The target is a winged helix-turn-helix transcriptional regulator from Corynebacterium, and the binder is an 85-residue minibinder.

Target sequence: MIKPVQLVVPHVDHNTSTEQAHEADNHGAPAGFSWDPFSRNCLSRDLFDTIGDKWAMLILLSIEDGPLRNGEIRDRVQGISPKMLNQRLGVLVEDGLVTRTSHHTVPPRVDYELTELGESVIEPVKGVYEWTISHMHKVMAFREQTPKAS

Starting binder, the first parent: SREEVKEVSREALEELSPDNEEQFAEDLWTIAMDVERDAAGTSVEEDARRLRELAEEIWDAIVRGRGDPEEAKARLRAFIDEYLA

In silico complex, binder last:
Amino acid sequence: MIKPVQLVVPHVDHNTSTEQAHEADNHGAPAGFSWDPFSRNCLSRDLFDTIGDKWAMLILLSIEDGPLRNGEIRDRVQGISPKMLNQRLGVLVEDGLVTRTSHHTVPPRVDYELTELGESVIEPVKGVYEWTISHMHKVMAFREQTPKAS
Amino acid sequence: SREEVKEVSREALEELSPDNEEQFAEDLWTIAMDVERDAAGTSVEEDARRLRELAEEIWDAIVRGRGDPEEAKARLRAFIDEYLA
């Protein structure tokens, strides 16, 4: 019997006990430190900035269902410049949210795909996306108001 | 657009590194193809095509060893200098 293709899933095989879940208050920060995006000196702010960028959010959502090439992402994320797309993809790859795969063809074919970590952020990002869609009419109504006018 | 051609060209020169030259050449060619697609029918179409051709030459020199990588990079530098003047 031929075994199916095994997905390479990054995993952290440290400890699955409730004690590790309890220690998640520190989330692996160095001793005496906590991850705190409110602090401008904390490295966790870099990840917060990455995820909080509208282009990064749209890119992540565009590849939710499988790998896409640079041009395919750009077609879905209307208005993103080629420079901005490449820059954001670079950051997403560097942060381990996206995998870049070169097929070494001529002309080049490069695919971008979510990692397991990238998949884990889709739900919160999709939540922002869906909140926007469902509440935009309220924002529009407010924008059309003027102070003391009806 | 003209600004996109300038941006991609400038970044190409700033990001070249011996440690990631192949990935850079792939990215440059990929981006240049997108820029050329956007430039079709505009006043910068010919310049965008030149950028894509230069990106292809750089890739060919670096990845396939066809031609001299330094000459290919120099042609990109000359293109950028013409555009910035």

Everything here, structures and outcomes alike, is computed: each result is a predicted change in binding, and none has been measured.

## Round 1: Q23N/E26Y

We would like to know, if possible, whether the Q23N/E26Y variant should be considered a downgrade from the parent.

Result: Yes, a predicted downgrade. Both residues sit on binder helix 2. In the parent, Q23 lies against target R100, while E26 forms a salt bridge with R100, hydrogen-bonds to S102 and rests on P108. The variant has no reliable modelled pose, so its new contacts cannot be read. One likely factor is that tyrosine lacks the negative charge that pairs with R100.

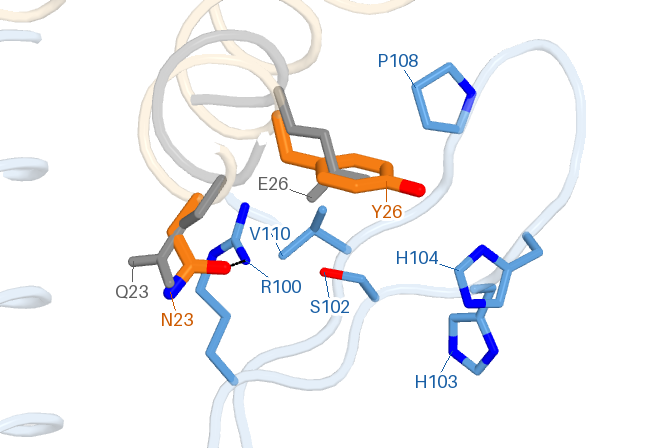
Close-up of Q23N/E26Y near target residues R100, S102 and P108, with the old side chains gray, the new ones orange and the target blue. Dashes in these pictures mark polar contacts in a single prediction; the discussion ignores those that don't recur across predictions.

## Round 2: E26R/D34L

Verdict on E26R/D34L?

Result: Detrimental, with a large predicted loss. E26 is again the residue paired with target R100. D34, further along helix 2, only grazes N70, G71 and R74 in the parent. No trustworthy pose emerges for the variant. The probable problem is charge: arginine at 26 would bring a positive group towards the positive R100. The share due to D34L is unknown.

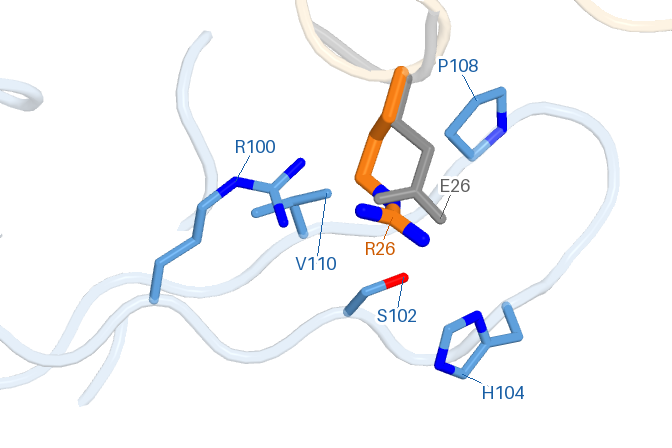
Close-up of E26R, laid onto the earlier design's pose, near target residues R100, S102 and P108.

## Round 3: E26M/W29L/T30I/D38E

Does E26M/W29L/T30I/D38E leave binding unchanged?

Result: No, predicted binding goes down. All four positions are on helix 2. In the parent, W29 covers target V106, P107 and P108, D38 forms a salt bridge with R74, and T30 makes only slight contact with N70 and P108. The variant's pose is too uncertain to interpret. Methionine cannot replace the charge of E26, which may contribute, but four substitutions together hide their separate effects.

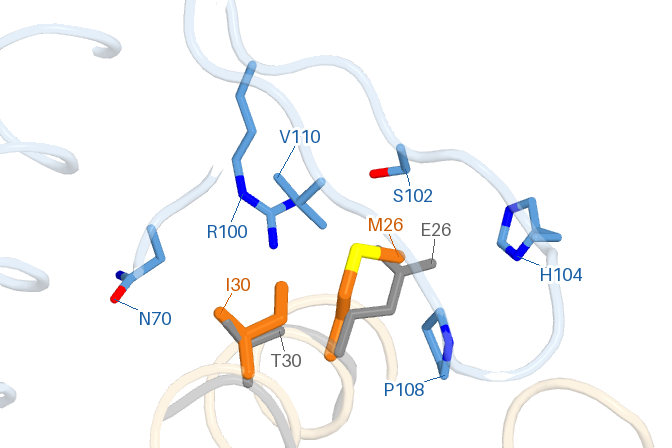
Close-up of E26M and T30I near target residues N70, R100, S102 and P108.

## Round 4: E7R/W29L

Sorry for my English, but I want to ask: after the E7R/W29L substitution, is the binding to the target going down?

Result: Yes, it is predicted to go down, and by a lot. E7, on helix 1, lies along target K83; W29 spreads over V106, P107 and P108. The model gives no dependable pose for the pair. Leucine is smaller than tryptophan and has no aromatic ring, so it probably covers the prolines less well. E7R could also matter, since it places a positive charge near K83.

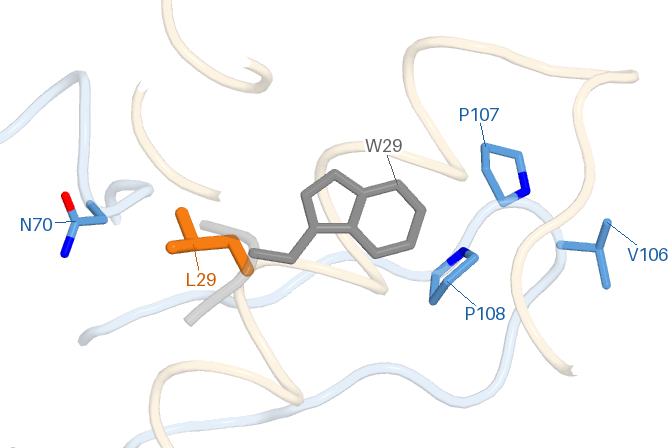
Close-up of W29L near target residues N70, V106, P107 and P108.

## Round 5: E7R/V35M

True or false: relative to the parent, E7R/V35M would favor binding to the target.

Result: False; predicted binding is about the same, and the parent stays. E7 gives up its packing on target K83, and R7 only brushes S81 and P82. On helix 2, V35 touches P82 lightly, whereas M35 lightly touches R74. Nearby, binder V8 gains packing on P82, which may offset the loss. Since E7R is tolerated here, W29L looks the likelier source of the previous round's drop, though the different partner leaves doubt.

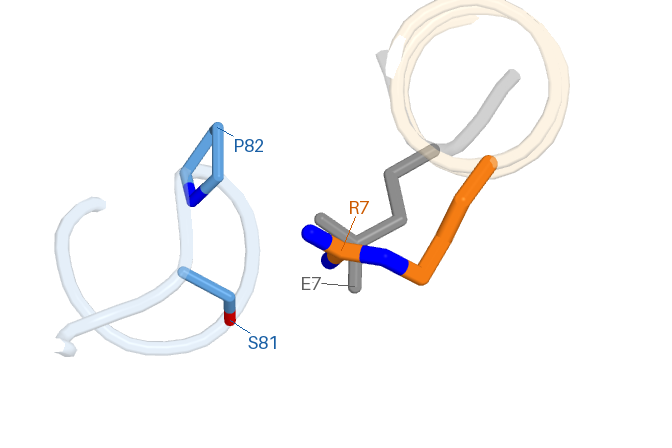
Close-up of E7R near target residues S81 and P82, with the old binder laid onto the new pose.

## Round 6: E4V/Q23K

We would like to know, if possible, whether the E4V/Q23K variant should be considered a downgrade from the parent.

Result: No, essentially a lateral move by prediction, so the parent stays. E4, on helix 1, has a salt bridge with target R74 and packs on P82; V4 keeps only a faint touch on P82. K23 still lies against R100, as Q23 does, but now with like charges close together. The contacts suggest a loss that the ranking does not show, and they do not explain why.

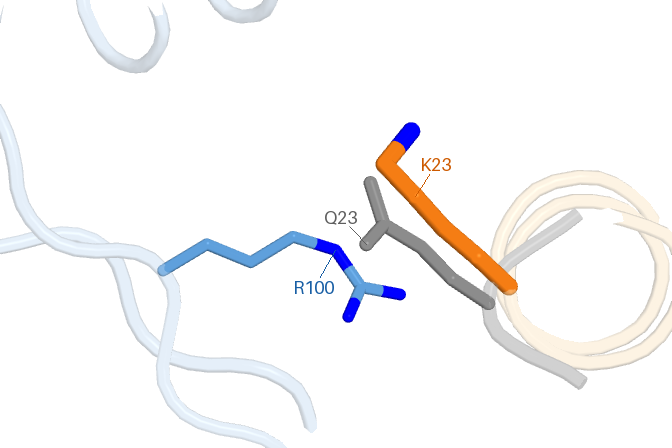
Close-up of Q23K near target residue R100.

## Round 7: E4I/E26K

Verdict on E4I/E26K?

Result: Detrimental, with a large predicted loss. The parent's E4 pairs with target R74, and E26 with R100 and S102. The variant yields no pose firm enough to show what replaces them. Lysine at 26 probably repels R100. Losing the glutamate at 4 was tolerated in the previous round, which points towards E26K without proving it.

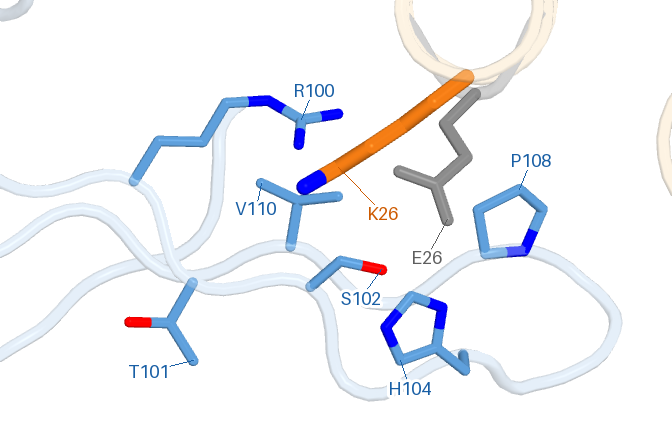
Close-up of E26K, laid onto the earlier design's pose, near target residues R100, S102 and P108.

## Round 8: Q23W/E26A

Does Q23W/E26A leave binding unchanged?

Result: No, predicted binding goes down. In the parent, Q23 and E26 both meet target R100, and E26 also reaches S102 and P108. The model cannot place the variant with confidence. Alanine is small and uncharged, so it can supply neither the salt bridge nor the side-chain hydrogen bond of E26. Whether W23 helps or harms cannot be separated.

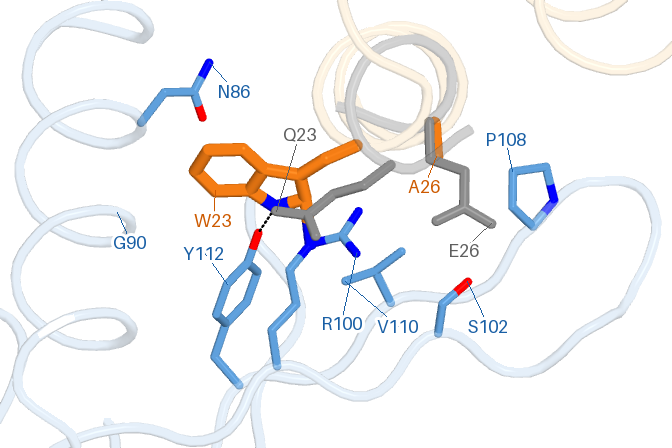
Close-up of Q23W and E26A near target residues R100, S102 and P108.

## Round 9: T30V/W59Y

Sorry for my English, but I want to ask: after the T30V/W59Y substitution, is the binding to the target going down?

Result: No, it is predicted to go up instead, and T30V/W59Y becomes the new parent. On helix 2, T30 hardly touches target N70 and P108, while V30 packs against N70. On helix 3, W59 rests on V106 and Y59 on P108. Tyrosine keeps an aromatic ring at this position, which may suit the proline. The two substitutions share the credit.

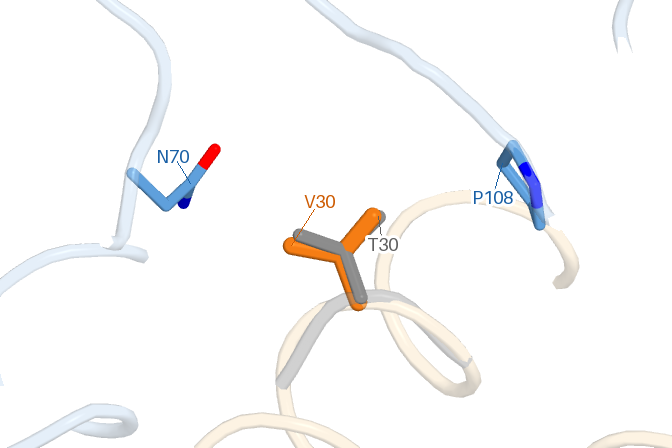
Close-up of T30V near target residues N70 and P108.

## Round 10: E11D/Y59K

True or false: relative to the parent, E11D/Y59K would favor binding to the target.

Result: False; it is predicted to disfavor binding strongly. E11, on helix 1, packs on target K83 and forms a salt bridge with it; Y59 packs on P108. No convincing pose is found for the variant. Aspartate keeps the charge but is shorter, and lysine has no aromatic ring, so either change may weaken its contact.

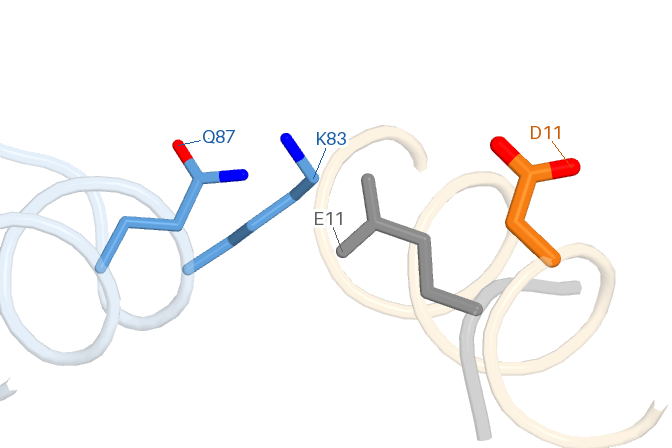
Close-up of E11D, laid onto the earlier design's pose, near target residues K83 and Q87.

## Round 11: S1G/V35L

We would like to know, if possible, whether the S1G/V35L variant should be considered a downgrade from the parent.

Result: No, a predicted upgrade, and S1G/V35L is carried forward in the new parent. Residue 1, in a loop, has no steady target contact before or after. At 35, both valine and leucine pack on target P82, while E4 loses its own packing there. Leucine's larger hydrophobic side chain may fit P82 better, but the contact list does not settle the matter.

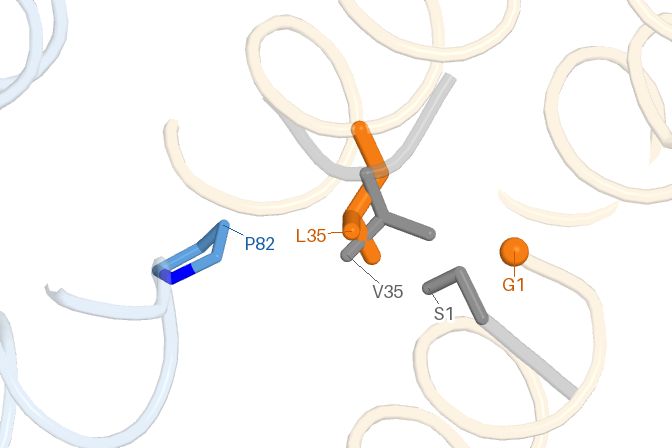
Close-up of S1G and V35L near target residue P82.

## Round 12: E11R/D34S

Verdict on E11R/D34S?

Result: Detrimental, by prediction. R11 still packs on target K83 but loses the salt bridge that E11 makes. D34 packs on R74 and P82; S34 keeps P82 and hydrogen-bonds to R74. Y59 also gains a hydrogen bond to the backbone of T105, yet the variant still falls short. The like charges of R11 and K83 are a plausible cause.

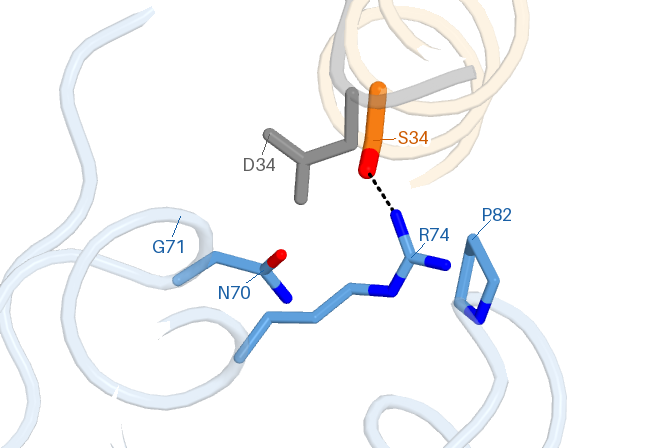
Close-up of D34S near target residues N70, G71, R74 and P82.

## Round 13: V30F/L35I/Y59P/R64K

Does V30F/L35I/Y59P/R64K leave binding unchanged?

Result: No, predicted binding goes down sharply. In the parent, V30 packs on target N70, L35 on P82, Y59 on P108 and R64, on helix 3, on V106. The variant's pose is not reliable enough to compare. Proline is generally a poor fit within a helix, so Y59P is a reasonable suspect, but nothing isolates it from the other three.

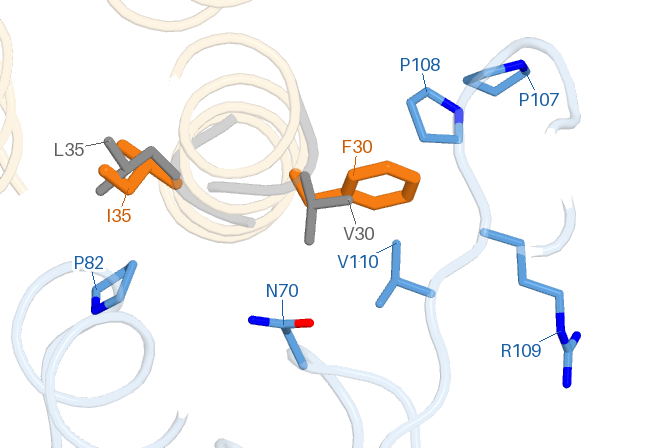
Close-up of V30F and L35I, laid onto the earlier design's pose, near target residues N70, P82 and P108.

## Round 14: V5I/S17P/I80V/Y83R

Sorry for my English, but I want to ask: after the V5I/S17P/I80V/Y83R substitution, is the binding to the target going down?

Result: No, it is predicted to go up instead, by a large margin, and all four substitutions enter the new parent. They lie on helix 1, in a loop and, for the last two, on helix 4. None of these positions has a steady target contact before or after. The contacts therefore do not explain the gain; an effect on the binder's own fold is possible but not shown.

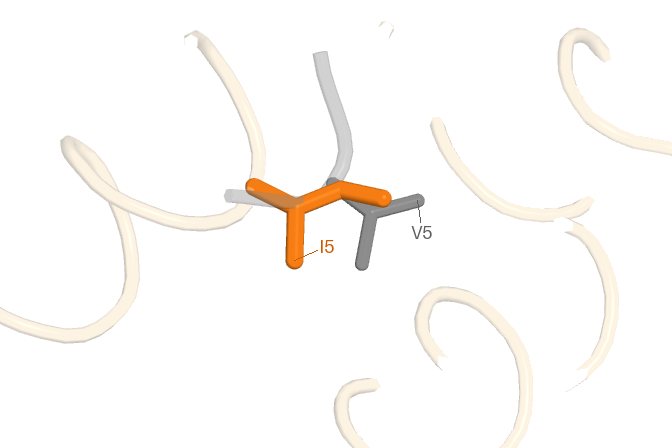
Close-up of V5I, with no target residue close enough to be drawn.

## Round 15: E22R/E26R

True or false: relative to the parent, E22R/E26R would favor binding to the target.

Result: False; it is predicted to disfavor binding strongly. On helix 2, E22 hydrogen-bonds to target H104, and E26 keeps its salt bridge with R100 and hydrogen bond to S102. The variant has no settled pose. Arginine at 26 again probably repels R100, in line with round 2, while the effect of E22R alone stays unknown.

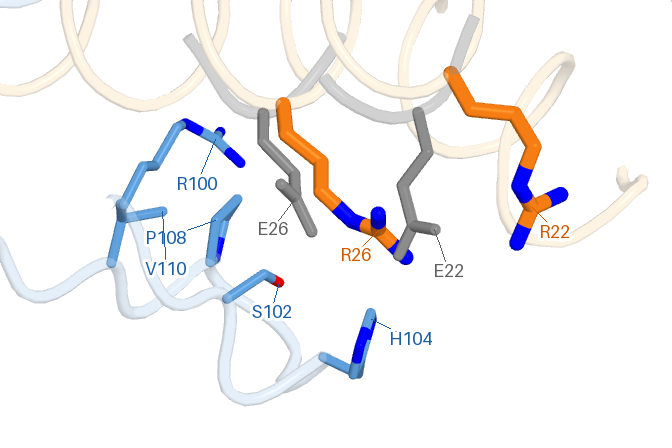
Close-up of E22R and E26R, laid onto the earlier design's pose, near target residues R100, S102, H104 and P108.

## Round 16: E26T/D38Q

We would like to know, if possible, whether the E26T/D38Q variant should be considered a downgrade from the parent.

Result: Yes, a large predicted downgrade. T26 still packs on target P108 but loses both R100 and S102. Q38 exchanges a salt bridge with R74 for hydrogen bonds to R74 and D75. E4 turns to R74 and P82, giving up S81 and K83, and V8 gains packing on P82. These gains do not compensate, perhaps because neither new side chain carries a negative charge.

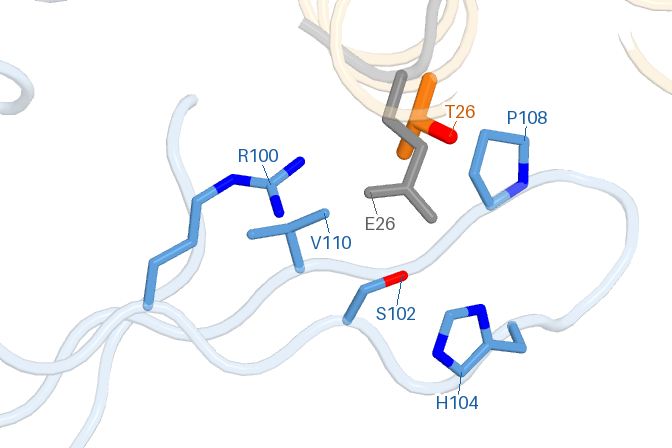
Close-up of E26T near target residues R100, S102 and P108.

## Round 17: E7I/I31A

Verdict on E7I/I31A?

Result: Detrimental, with a large predicted loss. I7 still packs on target K83 but cannot keep E7's salt bridge. On helix 2, I31 packs on N86, and A31 has no steady contact, probably because alanine is so small. The whole pose shifts, and E4 loses its contacts with S81 and K83. The two substitutions cannot be ranked against each other.

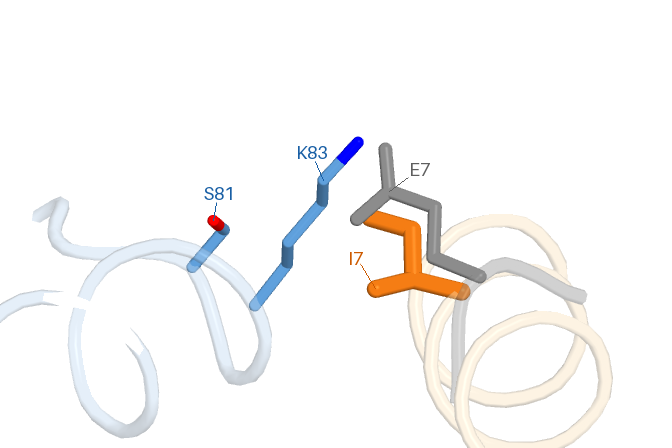
Close-up of E7I near target residues S81 and K83, with the old binder laid onto the new pose.

## Which design finishes as the best?

The parent from round 14 does, and it is predicted to bind far better than the start. It carries S1G/V5I/S17P/T30V/V35L/W59Y/I80V/Y83R.

Final binder: GREEIKEVSREALEELPPDNEEQFAEDLWVIAMDLERDAAGTSVEEDARRLRELAEEIYDAIVRGRGDPEEAKARLRAFVDERLA

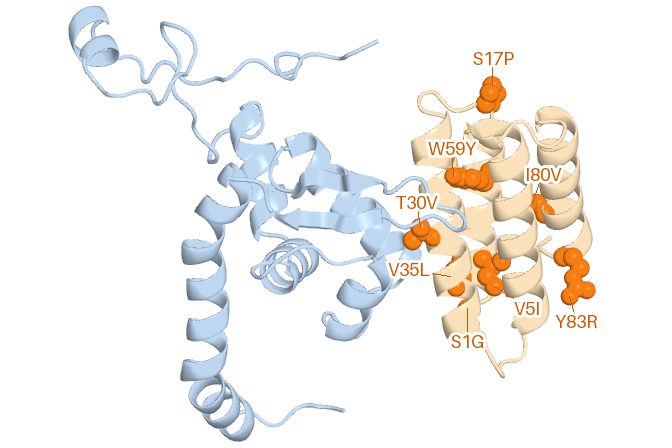
The whole final complex, with the target pale blue, the binder pale orange and the side chains that differ from the start as orange spheres.

## What does this target want from a binder?

The predictions favor a helix 2 that carries most of the interface, with acidic side chains facing the target's basic residues. Glutamate at 26 has the strongest support: every variant that replaces it ranks lower, whether the newcomer is basic, hydrophobic, aromatic or small and polar, although a partner substitution is always present. Aspartate at 38, opposite R74, also looks worth keeping, on thinner evidence.

Near V106, P107 and P108, the predictions favor broad aromatic cover: tryptophan at 29 and tyrosine at 59. Leucine at 29 loses in both its trials, and lysine or proline at 59 loses too, always in company. Valine at 30 and leucine at 35 appear in improved designs, facing N70 and P82.

On helix 1, glutamate at 7 and 11 suits K83. Position 11 seems the stricter, since both its replacements lose, while arginine at 7 is tolerated once. Positions 4 and 23 also show some tolerance.

What to avoid, above all, is positive charge at 26, facing R100. Finally, residues away from the interface deserve attention: one of the largest predicted gains comes from four of them, for reasons the contacts do not reveal.